Side-chain changes in a minibinder against an ASCH domain-containing protein

An exposed isoleucine sits on one helix of the target, an ASCH domain-containing protein from a viral metagenome, with a lysine in the loop just beyond it. A 74-residue minibinder lays its first helix across this pair, while its second helix covers a neighboring patch around a cysteine.

Target sequence: MSKLKIYKQALRSFIVTSRFNTETWSENKRFRERNPSIHCIYGSPDPVKREIPIDTPLFVLEMNNDTNQIIGIGLIQNRPSKNNYRIYSDGNYNRYKYVGHQHIMREDMTEEEEQIMQVFDILCFKGNRHMKRGQGLKAFPIETLFRCSIRMDLVKFVADMFEKRQLKNENI

Starting binder sequence: SEEREKRRKALIRKIKEMMEEAKEEFEDMMEELRELKKNASKKIIEIIEFLIEMIEDAYEDDMEELEEALEELL

Structure prediction before any mutation:
Amino acid sequence: MSKLKIYKQALRSFIVTSRFNTETWSENKRFRERNPSIHCIYGSPDPVKREIPIDTPLFVLEMNNDTNQIIGIGLIQNRPSKNNYRIYSDGNYNRYKYVGHQHIMREDMTEEEEQIMQVFDILCFKGNRHMKRGQGLKAFPIETLFRCSIRMDLVKFVADMFEKRQLKNENI
Amino acid sequence: SEEREKRRKALIRKIKEMMEEAKEEFEDMMEELRELKKNASKKIIEIIEFLIEMIEDAYEDDMEELEEALEELL
Repeated sequence: MSKLKIYKQALRSFIVTSRFNTETWSENKRFRERNPSIHCIYGSPDPVKREIPIDTPLFVLEMNNDTNQIIGIGLIQNRPSKNNYRIYSDGNYNRYKYVGHQHIMREDMTEEEEQIMQVFDILCFKGNRHMKRGQGLKAFPIETLFRCSIRMDLVKFVADMFEKRQLKNENI
Repeated sequence: SEEREKRRKALIRKIKEMMEEAKEEFEDMMEELRELKKNASKKIIEIIEFLIEMIEDAYEDDMEELEEALEELL
């Protein structure tokens, strides 16, 4: 069995991307202001990649295609909401909505977390393997994460970002 | 034939354009990663250095494929 296959089988959570522009991000933000129990929400025309099990935690890199920067990270479960939320004024061509109750804005990140976001900026927005095209939630390339895991497990790094904030909330 | 030669020349030009674009994107990525490394923590420097190696390897593979396609047309 290849080391890549072993890595894939061991994954308990996944990094995915969601594409926004300045306008759709603003509409998303206003929706969340009107619905404060919803800390992040994403639309997709298709379910997340079938290889990812249902109810698996997904860390969503929120891409702004106008600024070529990650806006923040949301945490959702791989399970579409049963509610038919209307986020955007120009209709609902994204059938599936994924809702989360944990979100980290980029300006609230530590220096080390910000540096990792700058790495993701380059990987998501630059080169012929950029992730700016398409709609909905798309998985960040697993082979890239696997090869990086020799030095640093980026999935674990992102998971730890949320875990640290959850522990702080429980101790307050 | 004249039409076949016209198509061959068009395809050669397109492959050369793809190679030029790939080179420009690669160099831009490398410059940004190297700049990021200057202010990065020790742990981040290690992953940036590994990413640079990984992207260089992928670029070389991509260029070899384009060069082989070009050679077949020449």

All structures and binding outcomes here are computational estimates, and none has been measured. Each candidate makes one change to the parent sequence, the best binder design so far.

1. Asp28→Glu lengthens a first-helix residue that has no steady contact with the target. The change is expected to make little difference and is not kept. Glu28 does form a salt bridge with target Lys126, but binder Glu32 already pairs with that lysine, so another acid may add little.

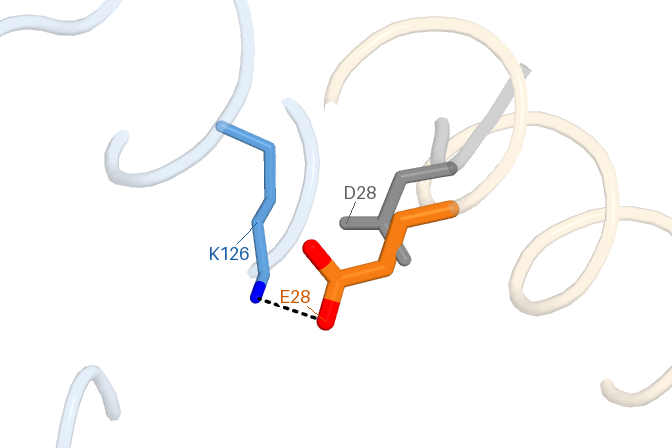
Asp28→Glu is shown with the old side chain in gray, the new one in orange and target Lys126 in blue. In every panel, a dashed line is a polar contact in that particular model; the text follows the consensus of the predictions, so the two can differ.

2. Leu36→Phe enlarges a first-helix side chain that rests against target Gln118 and Val119. This is predicted to destabilize the complex greatly, and leucine stays. The ring also reaches target Gln115, but contacts elsewhere are lost, including that of binder Glu32 with target Ile122. Its bulk may shift the way the binder sits.

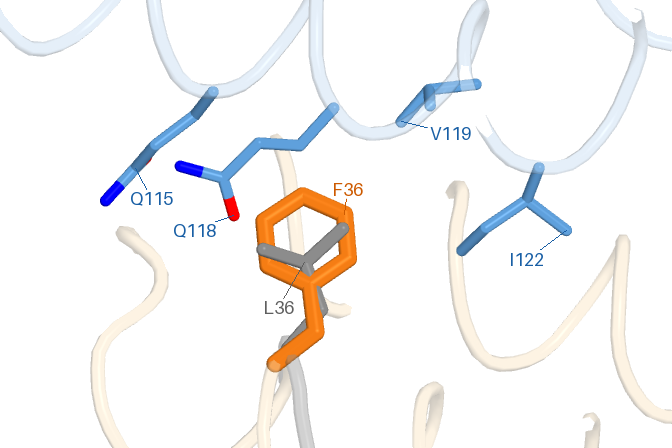
Leu36→Phe is shown with target Gln115, Gln118, Val119 and Ile122.

3. Met54→Gln puts an amide on the second helix, where methionine lies against target Arg147. The change is expected to hurt and is dropped. Gln54 hydrogen-bonds to the arginine, but binder Ile47 and Phe50 lose touch with target Cys148. The new bond probably fails to repay the lost nonpolar packing.

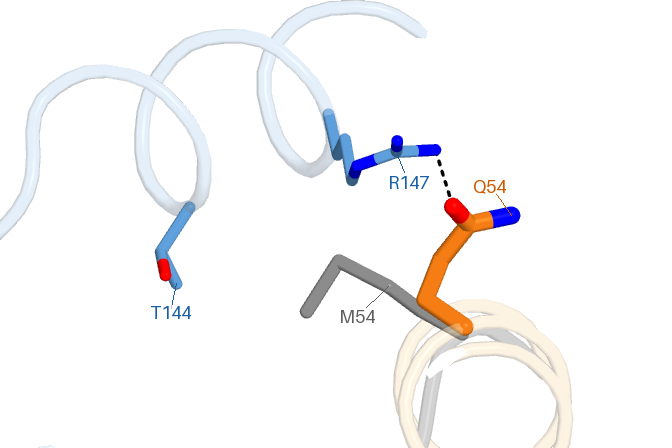
Met54→Gln appears beside target Thr144 and Arg147.

4. Glu32→His replaces the first-helix acid that touches target Ile122 and pairs with Lys126. The prediction is a less stable complex, so the parent sequence stands. Histidine still meets Ile122, but it lacks a negative charge, and the missing salt bridge is the likely cost.

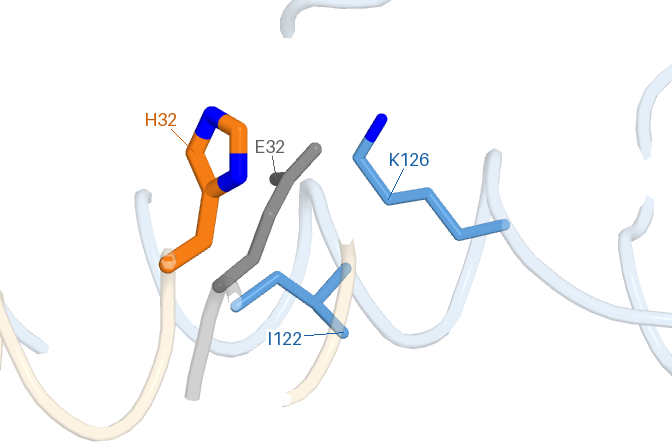
Target Ile122 and Lys126 are drawn with Glu32→His.

5. Leu36→Val shortens the side chain lying on target Gln118 and Val119. Predicted stability is about the same, and leucine is retained. Valine keeps only the Gln118 contact, while binder Ser41 gains a hydrogen bond to target Glu112. This position seems to accept a smaller side chain more readily than a larger one.

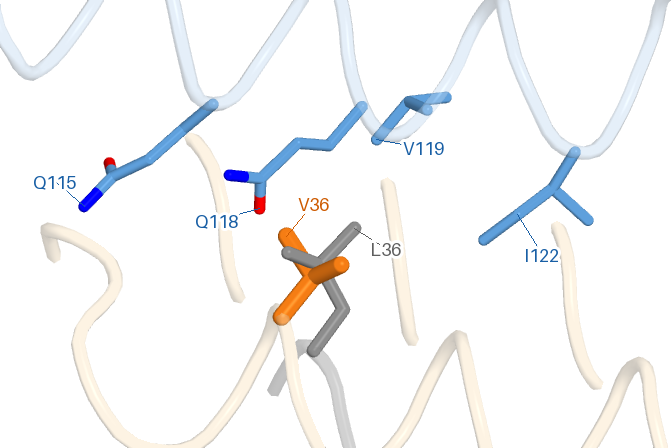
Leu36→Val is shown with target Gln115, Gln118, Val119 and Ile122.

6. Ile47→Leu moves the branch point of a second-helix side chain that contacts target Cys148 and Leu154. The change is expected to help, and this candidate becomes the parent sequence. Leu47 keeps Cys148 and exchanges Leu154 for target Met152. Its shape may fit the nonpolar patch better, and leucine is also generally more at home in a helix.

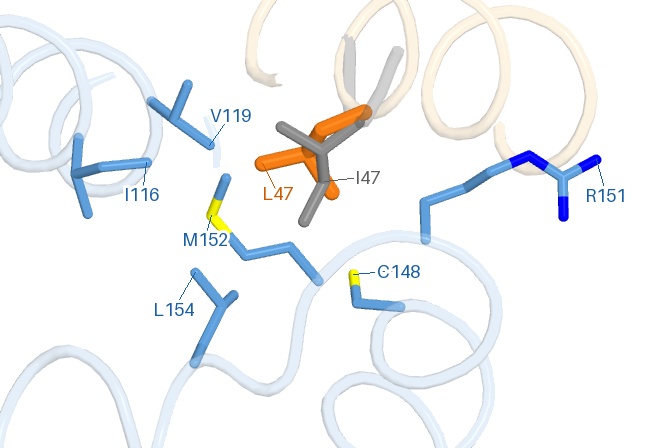
Ile47→Leu appears among target residues including Cys148, Met152 and Leu154.

7. Leu36→Phe, now alongside Leu47, replaces the leucine against target Gln118 and Val119. It is expected to hurt badly and is discarded. The ring adds target Gln115, while binder Glu32 loses target Ile122 and binder Ile44 loses target Glu112. Leu47 apparently does nothing to make room for it.

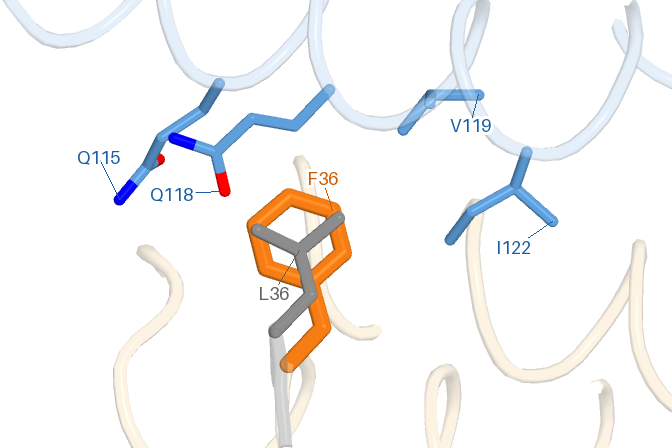
Target Gln115, Gln118, Val119 and Ile122 are drawn with Leu36→Phe.

8. Leu47→Asn places a polar group of similar size where leucine meets target Cys148 and Met152. A large loss of stability is predicted, so Leu47 remains. Asparagine holds only Met152, and its amide is probably a poor match for these sulfur-containing, largely nonpolar neighbors.

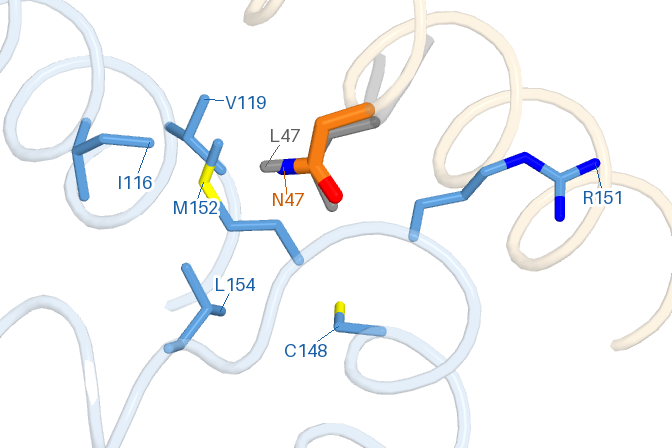
Leu47→Asn appears among target residues including Cys148 and Met152.

9. Met29→Asn puts a short amide on the first helix, where methionine spans target Ile122, Lys126 and Gly127. The change is predicted to destabilize the complex and is set aside. Asn29 touches only Lys126, and the backbone hydrogen bond from binder Ser41 to target Gln115 disappears. Asparagine seems too short to cover this stretch.

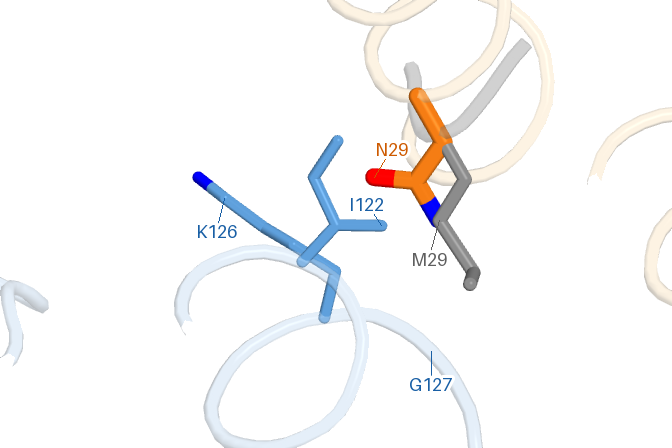
Met29→Asn is shown with target Ile122, Lys126 and Gly127.

10. Asp62→Leu removes a second-helix acid that forms a salt bridge with target Arg129. It is expected neither to help nor to hurt, and aspartate stays. Leucine merely grazes target Asn128. The salt bridge may be worth little, as is common for charge pairs exposed to water.

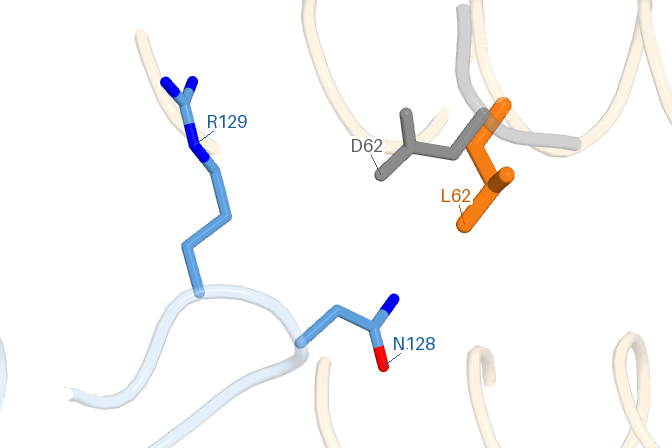
Asp62→Leu appears beside target Asn128 and Arg129.

11. Glu46→Gly strips the side chain from a second-helix residue that only brushes target Arg151. The complex is predicted to be about as stable as before, and the parent sequence is unchanged. Glycine's contact with the arginine is also faint, which suggests that this side chain contributes little to the interface.

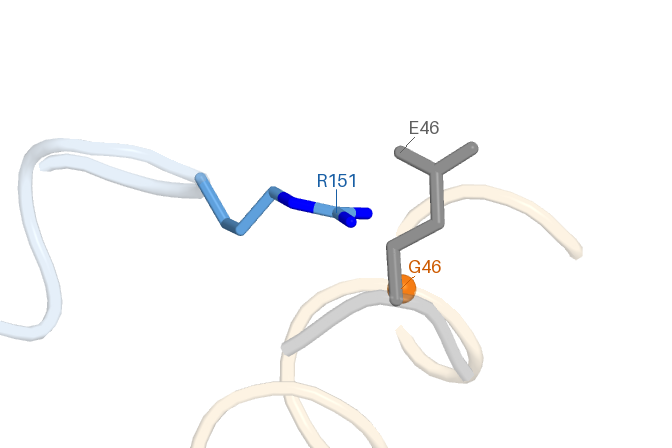
Glu46→Gly is shown with target Arg151.

12. Leu33→His introduces a polar ring on the first helix, where leucine presses on target Ile122. This is expected to hurt severely and is rejected. Histidine still touches Ile122, but binder Glu32, Leu36 and Ser41 lose their contacts with target Ile122, Val119 and Gln115, respectively. A poor fit against the isoleucine may unsettle this whole segment.

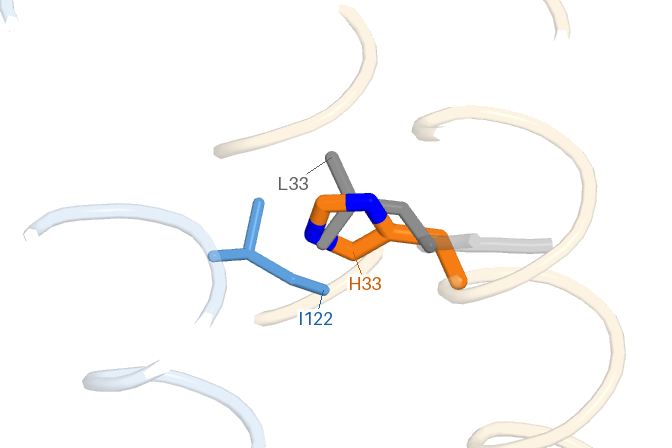
Leu33→His appears beside target Ile122.

13. Leu47→Glu brings a charge to the position contacting target Cys148 and Met152. The change is predicted to destabilize the complex strongly, and leucine is kept. Like asparagine, glutamate retains only Met152. Both results point to a patch that favors hydrocarbon and offers little to a group that must shed water to enter.

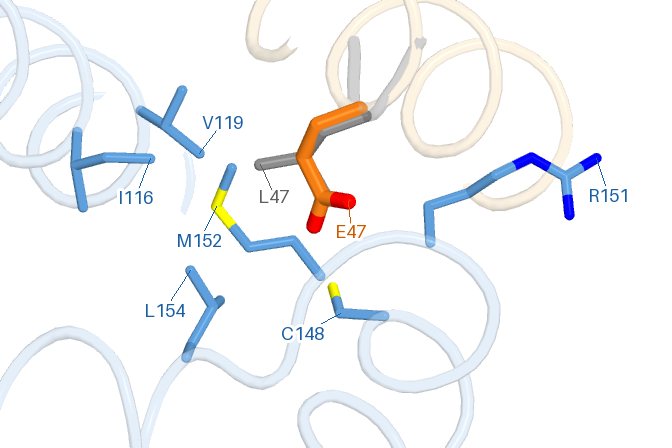
Leu47→Glu appears among target residues including Cys148 and Met152.

14. Lys43→Tyr sets an aromatic ring early in the second helix, where lysine lies along target Met152. No appreciable effect is expected, so lysine stays. Tyrosine makes only glancing contact with the methionine, and its larger surface probably goes unused.

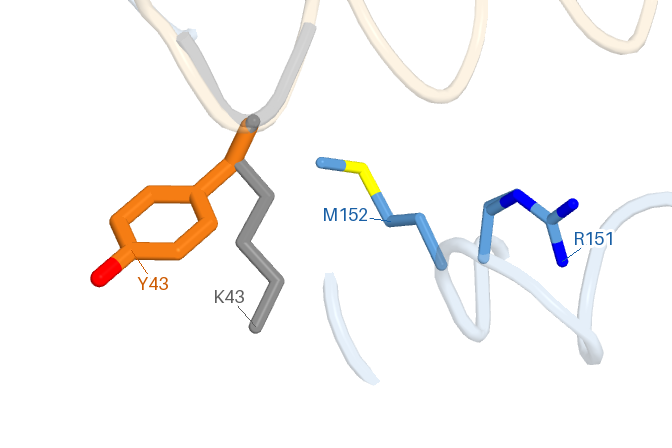
Lys43→Tyr is shown with target Arg151 and Met152.

15. Met29→Gln exchanges the methionine over target Ile122, Lys126 and Gly127 for an amide of similar length. It is predicted to stabilize the complex and joins Leu47 in the parent sequence. Gln29 preserves those contacts and hydrogen-bonds to the target backbone at Ile122 and Lys126, while binder Ala22 gains a backbone hydrogen bond to target Asn128. Glutamine is one carbon longer than asparagine, which likely lets it pack and reach the backbone at once.

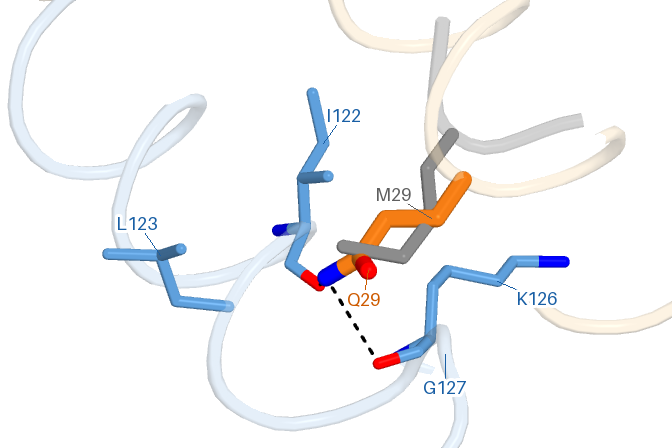
Met29→Gln is shown with target Ile122, Leu123, Lys126 and Gly127.

16. Leu36→Phe, with Gln29 and Leu47 in place, replaces a leucine that now touches target Ile122 as well as Gln118 and Val119. The predicted complex is far less stable, and the change is dropped. The ring keeps these contacts and adds target Gln115, while binder Leu47 gains target Val119. Crowding remains plausible, but nothing is lost this time, so the contacts do not explain the result.

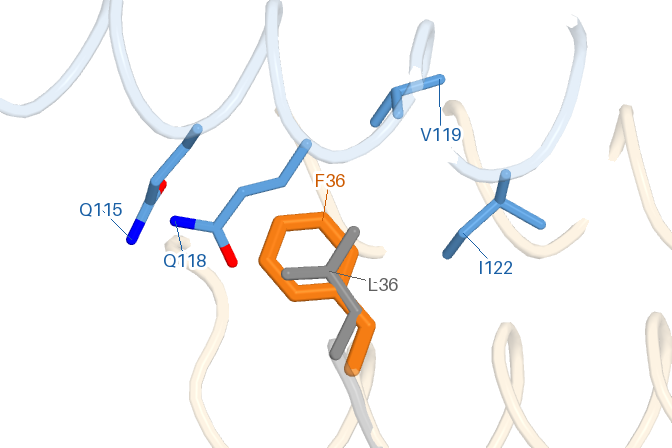
Leu36→Phe appears beside target Gln115, Gln118, Val119 and Ile122.

17. Glu25→Ala trims a first-helix residue lying against target Gly127. The expected effect is neutral, and glutamate is retained. Alanine still touches the glycine, and binder Asp57 gains a salt bridge with target Arg147. A short side chain appears sufficient beside this loop.

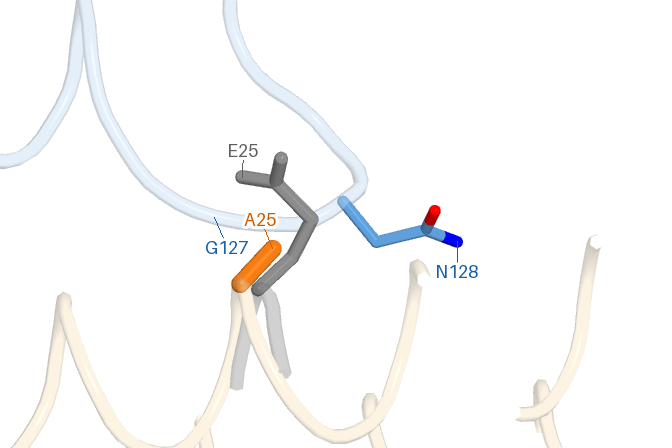
Glu25→Ala is shown with target Gly127 and Asn128.

The best design overall is candidate 15, which carries Ile47→Leu and Met29→Gln. Its interface is modelled with confidence, and the complex is predicted to be far more stable than the starting one.

Final binder sequence: SEEREKRRKALIRKIKEMMEEAKEEFEDQMEELRELKKNASKKIIELIEFLIEMIEDAYEDDMEELEEALEELL

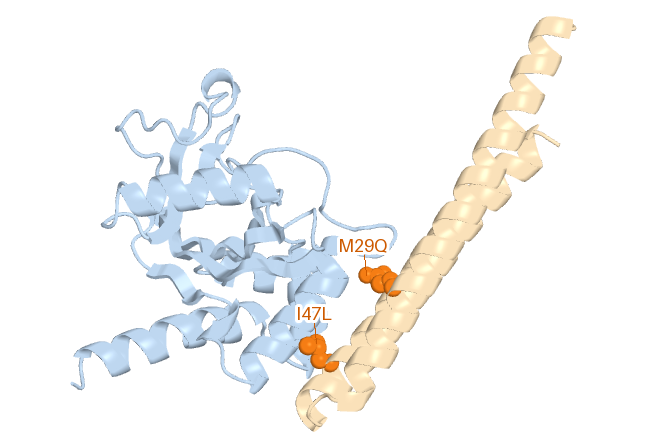
The whole final complex shows the target in pale blue and the binder in pale orange, with the changed side chains, Gln29 and Leu47, as orange spheres.

The predictions favor a binder that covers two largely nonpolar areas of the target. Around target Ile122, they favor leucine at binder position 33, a modest aliphatic residue such as leucine or valine at 36, and glutamate at 32 to pair with target Lys126. Position 29 appears to need length, and does best with glutamine, which can also hydrogen-bond to the target backbone. Around target Cys148, they favor leucine at binder position 47, with methionine at 54 against target Arg147. Binder Ile44, Phe50 and Leu51 also line the modelled interface, but remain untested.

The choices predicted to hurt are phenylalanine at binder position 36, histidine at 32 or 33, a short amide at 29, a polar or charged side chain at 47, and glutamine at 54. Positions 25, 28, 43, 46 and 62 each tolerate the one change tried. On this surface, a new polar contact is most likely to help when the packing around it is preserved.